The binder covers a largely helical surface on a bacterial polymerase nucleotidyl transferase domain-containing protein. Arginines and lysines make much of this surface positively charged, with small residues and a few acidic and polar ones among them.

The target sequence is: MITTEKDTGLMKIPQGLTKAQFDDVATLLRSEAGHIGDDILVHGSRAKGNASAKSDIDFAIRVPHEKFDAMIKSRFGSPNPDSAKFRTMQHAVSTGKIQAGEAGLRAVRRELQKRLGMKADLSVIRTGGHFDQGPYIPIP

The starting design, a 68-residue minibinder, is: DIFEYLKRLYEYLKELIEKEGDEDYKIIYIYAYEYLVNGNEDTLNDLKEFIRMILGDDEEILYFVENQ

The predicted pose of the binder on its target:
Amino acid sequence: MITTEKDTGLMKIPQGLTKAQFDDVATLLRSEAGHIGDDILVHGSRAKGNASAKSDIDFAIRVPHEKFDAMIKSRFGSPNPDSAKFRTMQHAVSTGKIQAGEAGLRAVRRELQKRLGMKADLSVIRTGGHFDQGPYIPIP
Amino acid sequence: DIFEYLKRLYEYLKELIEKEGDEDYKIIYIYAYEYLVNGNEDTLNDLKEFIRMILGDDEEILYFVENQ
Repeated sequence: MITTEKDTGLMKIPQGLTKAQFDDVATLLRSEAGHIGDDILVHGSRAKGNASAKSDIDFAIRVPHEKFDAMIKSRFGSPNPDSAKFRTMQHAVSTGKIQAGEAGLRAVRRELQKRLGMKADLSVIRTGGHFDQGPYIPIP
Repeated sequence: DIFEYLKRLYEYLKELIEKEGDEDYKIIYIYAYEYLVNGNEDTLNDLKEFIRMILGDDEEILYFVENQ
């Protein structure tokens, strides 16, 4: 029987993480956020390789435009036009990024931070939006 | 008084941001700052609903928000 275990040889590890840490948080992300999408990635300085010791690690779930808009509607509803909630919704739509608290993922983001011992961001980003810029490291 | 409420919230979140750097606190912090400086049309209920949306998994923050 031939195994396929060697396929991880080309996988990059985000700067500052061990493979064990990366595998651990990848499992957490698939389990807790995989229902949002399976295109989960690291971006930002730890994906680029130019992070400092104090840099956060930036995780994102990248989704197509239609799924992004559906999450905006589901999470924000129809807020009062002059409210902070409305302005935050408009900002998320404009930038193509839904932050963890906005997406209902704050507990997941805090668990990532606890496990990695560093500041972590987690967001839902729209394919083709402002935050959909490489380089990326996909989670396993 | 909504102004005094926001002032206490602003100071509390500022401390948490400096200690933890949590991006979700920054959303509320920036809002509180804009209100204190420029005013806006939000009611206290709109503000509380927004905080519950963003920070609703944190019982300590919600307790602070509901009891100020």

The structures and binding effects described here all come from computation, and none has been measured. Each round makes one or more substitutions in the template, meaning the best binder so far, and compares the result with it.

In the first round, changing D to N at position 58 is predicted to leave binding about as it is. This binder loop residue gives up a salt bridge with the target's R106, and the neutral amide only grazes that arginine. The charge here appears dispensable, perhaps because other binder acids also engage R106. The starting design remains the template.

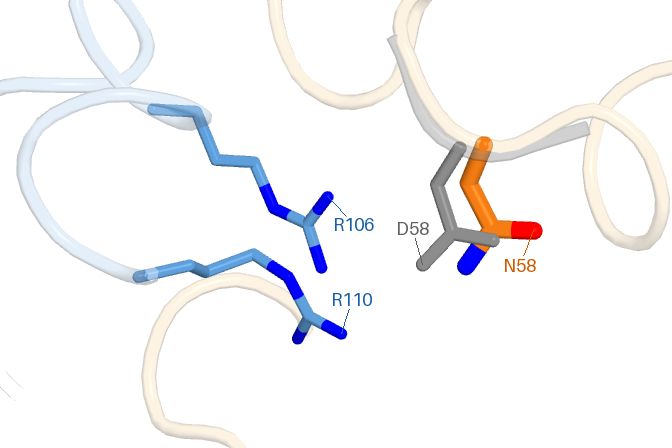
D to N at position 58 near the target's R106 and R110, with the old side chain gray, the new one orange and target residues blue. Here and below, any dashes link polar atoms that lie close in one sampled model; a bond that most other predictions lack is treated as absent in the text.

With I to M at position 54, affinity for the target is expected to increase. In the binder's third helix, I54 lies against the target's G101 and E102. Methionine keeps the E102 contact, and the binder's D57 comes to rest on the target's A107. A flexible, unbranched chain may fit this shallow spot more easily. M54 enters the template.

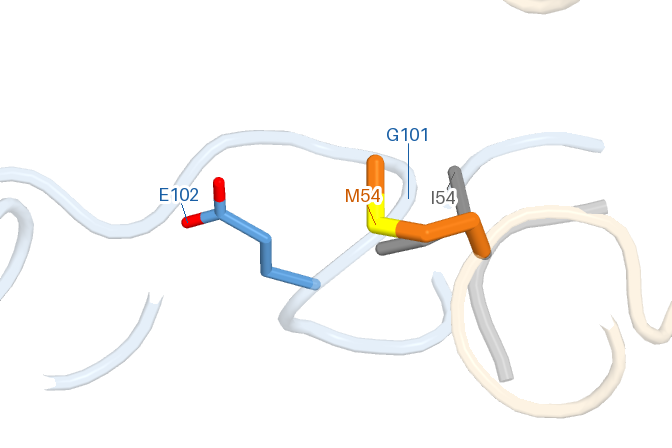
I to M at position 54, beside the target's G101 and E102.

The next round combines D to S at position 22, M to H at 54, L to Q at 55 and D to H at 58, a set that seems, in the prediction, highly unfavorable to binding. No reliable bound arrangement emerges. The substitutions remove acids that pair with the target's R106, R109 and R110, along with nonpolar side chains resting on its E102 and R106. Any of these losses could matter, and all four substitutions are dropped.

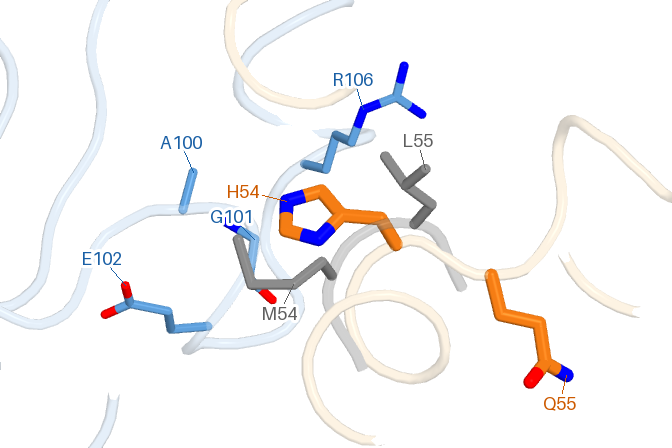
L to Q at position 55 and M to H at 54, overlaid on the template's pose near the target's A100, G101, E102 and R106.

In comparison to the template, the binder carrying D to V at position 24 shows a large loss of predicted affinity. D24, in the binder's second helix, forms salt bridges with the target's R106 and R109. Valine cannot pair with either, which may be why the variant has no dependable placement on the target. D24 stays.

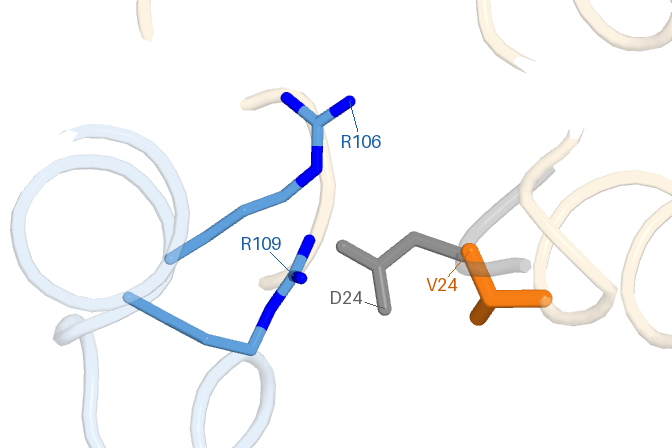
D to V at position 24, overlaid on the template's pose beside the target's R106 and R109.

With the template as the baseline, E to D at position 49 raises computed affinity. The glutamate, in the binder's third helix, hardly reaches the target's K85, whereas aspartate sits against it and forms a salt bridge. The charge is unchanged, so the shorter chain probably positions it better. D49 is carried forward.

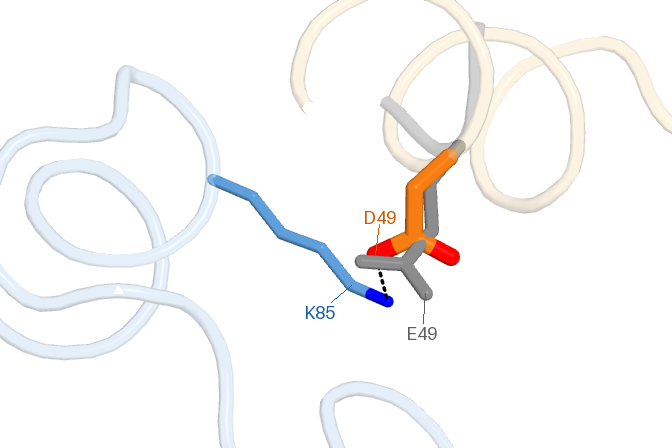
E to D at position 49, next to the target's K85.

The variant with M to F at position 53 has a lower modelled affinity than the template. Both side chains, in the binder's third helix, lie against the target's R75, F76, K85 and E102, but the backbone hydrogen bond to R75 disappears. The binder's D49 also stops packing against K85, while its Y31 gains contact with the target's R87. The rigid ring may be hard to accommodate among these neighbors. The template keeps M53.

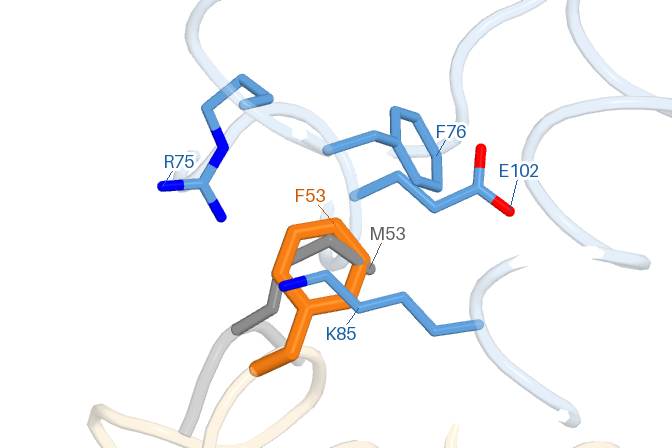
M to F at position 53, among the target's R75, F76, K85 and E102.

Together, E to N at position 4, Y to F at 31, F to L at 50 and M to F at 53 are predicted to strengthen binding. Binder position 4 stays clear of the target. F31 adds the target's R87 to its contact with A84, and L50 keeps A84 and K85 but leaves T88. F53 again trades away the backbone bond to R75. The binder's E23 and D24 gain hydrogen bonds to the target's Q99, while its D49 loses K85 and its D46 loses the target's N80.

Since F53 alone is unfavorable, its surroundings seem to matter, and the smaller L50 may make room for it. No single substitution can take the credit, and all four enter the template.

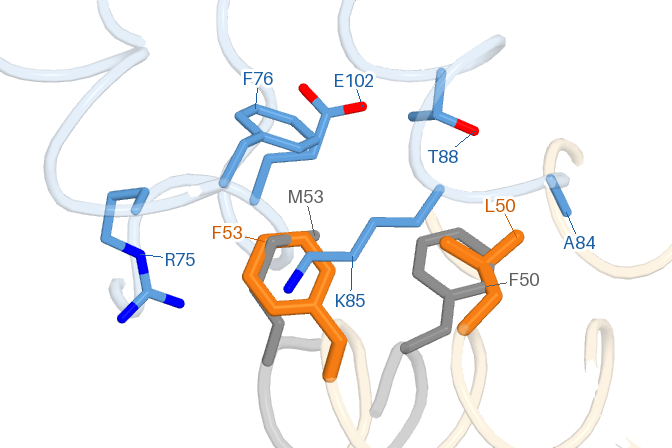
M to F at position 53 and F to L at 50, with the target's R75, F76, A84, K85, T88 and E102.

If I becomes A at position 27, predicted affinity increases. I27, in the binder's second helix, presses on the target's T88 and Q99, while alanine only brushes Q99. The binder's E23 now lies against Q99 and forms a salt bridge with the target's K97, although it also approaches the like-charged D121. Less bulk may let this helix settle more favorably. A27 is kept.

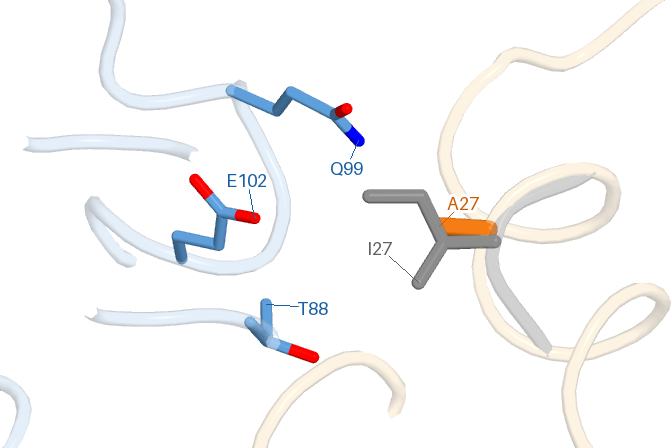
I to A at position 27, facing the target's T88, Q99 and E102.

It seems from the prediction that D to E at position 22, E to K at 23, A to I at 27 and T to S at 43 are jointly unfavorable to binding. E22 still pairs with the target's R106 and R109, but the binder's D24 loses its salt bridges to them. K23 pairs with the target's D121 at the price of facing its positive K97. I27 returns to Q99, and position 43 makes no lasting contact. The displacement of D24 is a plausible cause, though the effects cannot be separated. The template is unchanged.

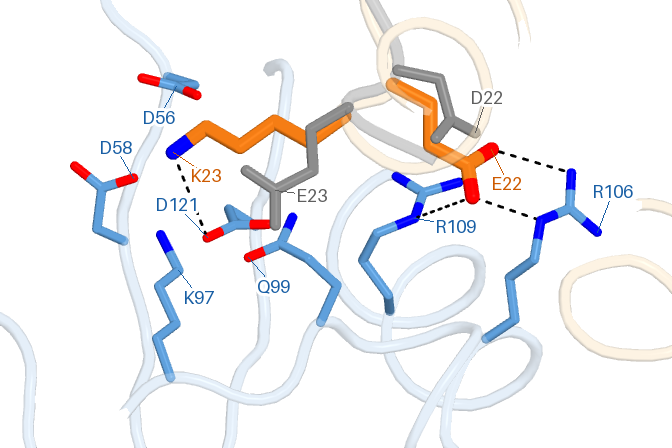
E to K at position 23 and D to E at 22, near the target's K97, Q99, R106, R109 and D121.

Compared with the template, the binder carrying D to S at position 24 shows a steep drop in computed affinity. By now the aspartate hydrogen bonds to the target's Q99 and G101 backbone as well as pairing with R106 and R109. Serine only skims Q99, G101 and R106. A small polar group apparently cannot replace the carboxylate, even with the binder's E20 picking up R109. Serine is discarded.

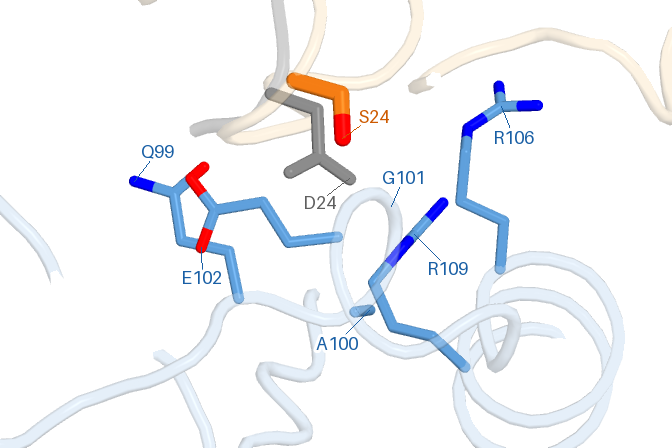
D to S at position 24, with the target's Q99, G101, R106 and R109.

Taking the template as the baseline, D to H at position 46 keeps predicted affinity at about the same level. D46, in the binder's third helix, rests on the target's S83 and A84 and hydrogen bonds to the A84 backbone. Histidine loses that bond and lies against the target's D82 and S83. The new packing may offset the loss, and D46 remains.

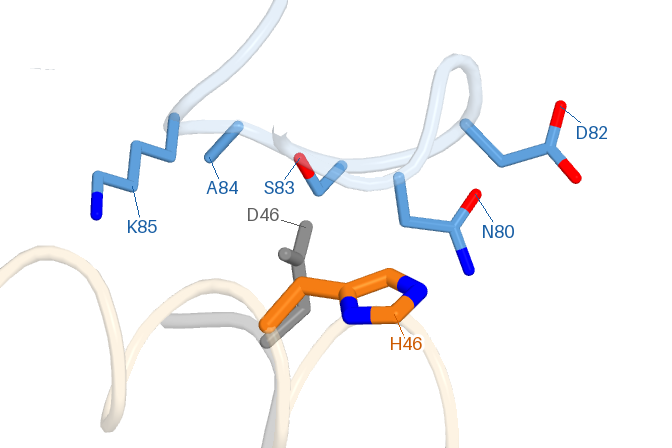
D to H at position 46, along the target's D82, S83 and A84.

The variant with I to T at position 2 has roughly the template's modelled affinity. Neither side chain, at the start of the binder's first helix, holds any contact with the target, which fits the neutral result. I2 stays.

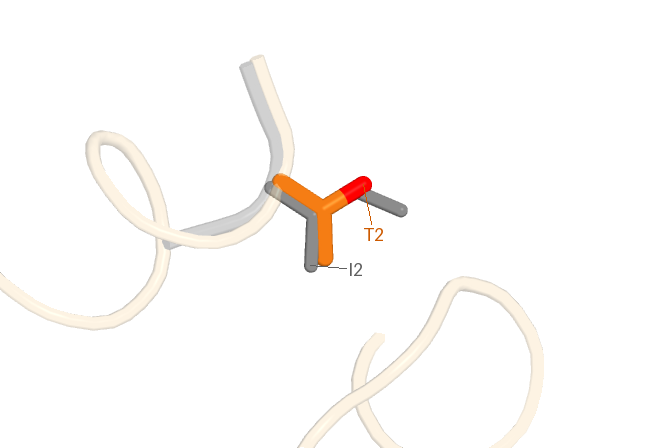
I to T at position 2, with no target residue close enough to draw.

The predicted effect of F to M at position 31 is to weaken binding. Methionine reaches the same target residues, A84 and R87, from the binder's second helix, but a flat ring may cover them better, particularly the arginine. Contacts with the target's R110 also rearrange and the binder's D24 loses R109, so the cause may not be purely local. F31 is retained.

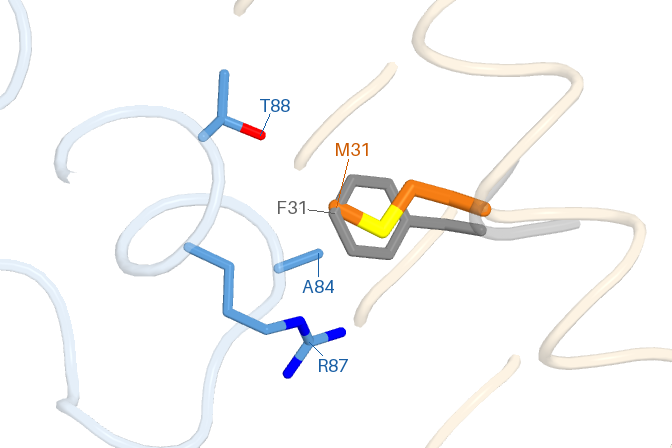
F to M at position 31, beside the target's A84, R87 and T88.

In the event of D to Y at position 22, affinity is expected to fall sharply. From the loop between the binder's first two helices, D22 forms salt bridges with the target's R106 and R109. Tyrosine finds no stable contact, and the binder's E23 and D24 lose their hydrogen bonds to the target's Q99. The aspartate probably both complements the arginines and holds its neighbors in place. It stays.

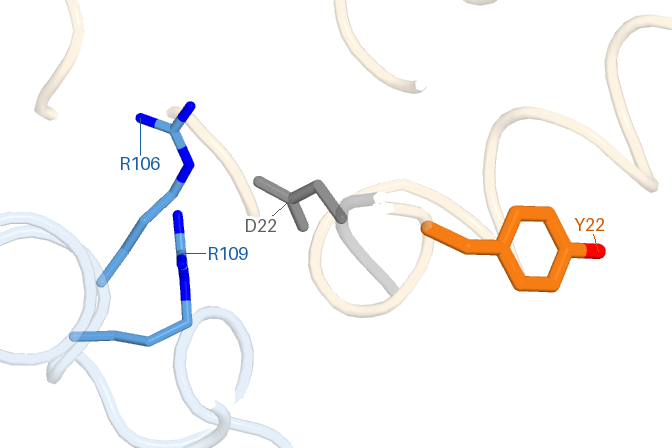
D to Y at position 22, near the target's R106 and R109.

Placed in the template, Y to I at position 5 seems favorable to predicted binding. Neither residue engages the target from this site in the binder's first helix. Elsewhere, the binder's D24 loses its salt bridge to the target's R109, and its D58 the one to R106. The contacts do not explain the gain, but I5 is carried forward.

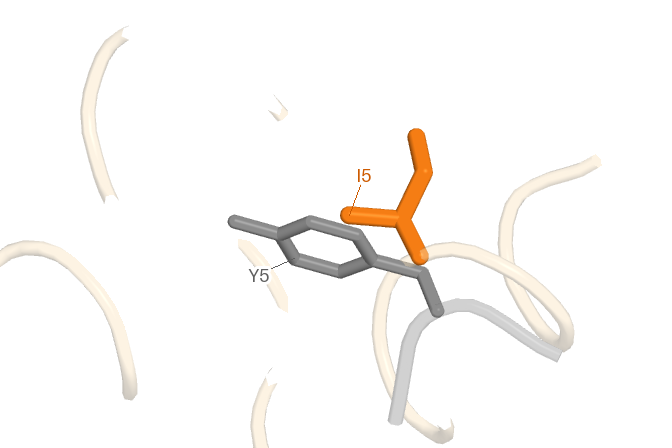
Y to I at position 5, with no target residue near enough to be shown.

Relative to the template, the binder carrying D to L at position 24 loses a great deal of computed affinity. Leucine makes only glancing contact with the target's Q99, G101 and R106, giving up the hydrogen bonds and salt bridge, and the binder's E23 lets go of the target's K97. As with valine and serine, the missing carboxylate is the likely cause. D24 is kept.

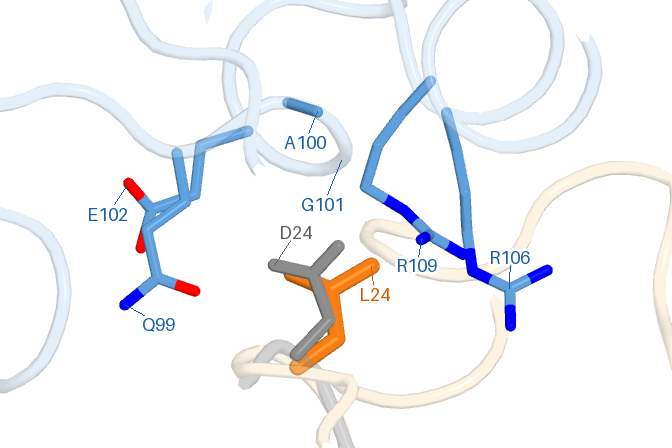
D to L at position 24, with the target's Q99, G101, R106 and R109.

Against the template, L to R at position 55 greatly lowers predicted affinity. L55, in the binder's third helix, lies against the target's R106. Arginine still touches it but sets one positive charge beside another, and the binder's D24 no longer packs on R106 or bonds to the target's Q99. Repulsion probably disturbs the whole cluster. L55 remains.

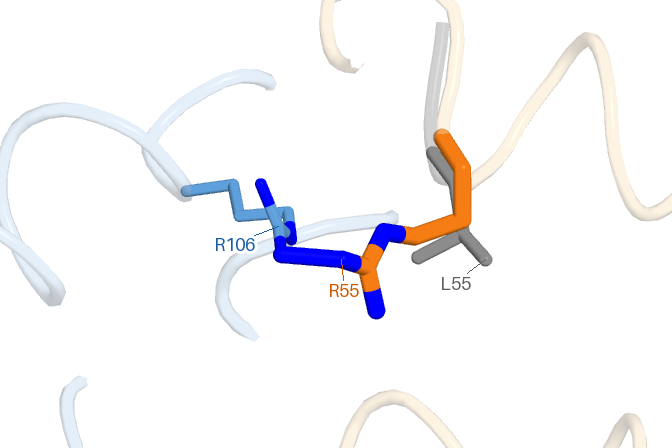
L to R at position 55, against the target's R106.

The variant with M to A at position 54 has lower modelled affinity than the template. Methionine at this stage covers the target's G101 and E102, while alanine scarcely reaches G101 and R106, and the binder's E23 loses the target's K97 and Q99. Together with the earlier result for isoleucine, this suggests the site needs reach as well as nonpolar character. M54 stays.

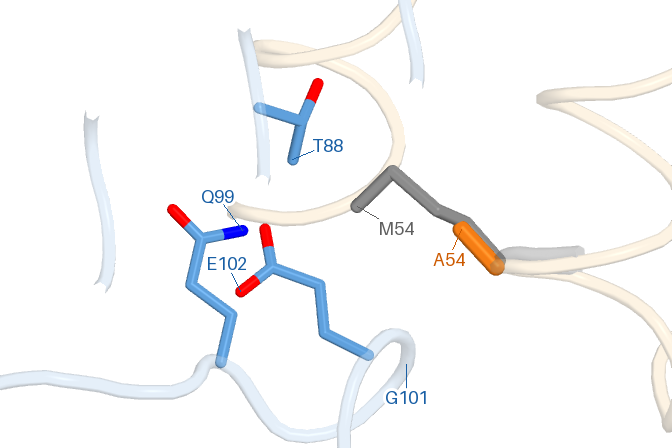
M to A at position 54, near the target's T88, Q99, G101 and E102.

The best design overall is the template that emerges from Y to I at position 5. It carries N4, I5, A27, F31, D49, L50, F53 and M54. Its predicted binding is far better than that of the starting design, and its interface is modelled with confidence.

Its sequence is: DIFNILKRLYEYLKELIEKEGDEDYKAIYIFAYEYLVNGNEDTLNDLKDLIRFMLGDDEEILYFVENQ

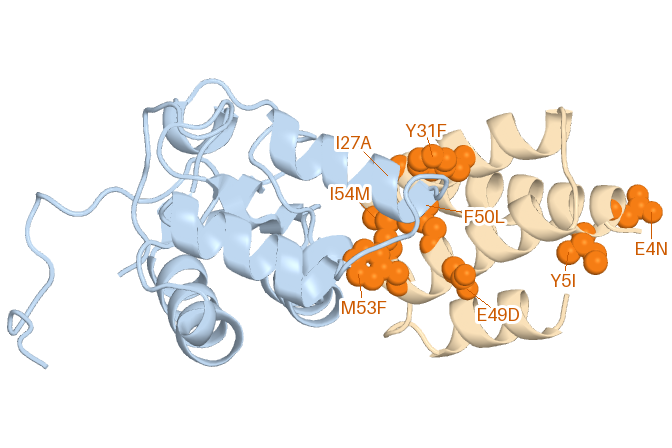
The whole final complex, with the target pale blue, the binder pale orange and side chains that differ from the start as orange spheres.

The predictions favor a binder that meets the target's R106, R109 and R110 with acids. Binder positions 22 and 24 are the clearest cases: D22 pairs with R106 and R109, and D24 joins R106 to Q99 and the G101 backbone. In support, the binder's E23 pairs with the target's K97, D57 with R106 and R110, and E34 with R87, though none of these is tested alone. The acids at binder positions 46 and 58 appear replaceable.

Beside this charged cluster, the predictions favor fitted nonpolar side chains: a long, flexible one at binder position 54 over the target's G101 and E102, leucine at 55 against R106, an aromatic ring at 31 over A84 and R87, and a small residue at 27. F53 is favored only as part of the set that includes L50 and F31. They argue against uncharged replacements for D24, a bulky ring at 22, a positive charge at 55 and trimming position 54 to alanine.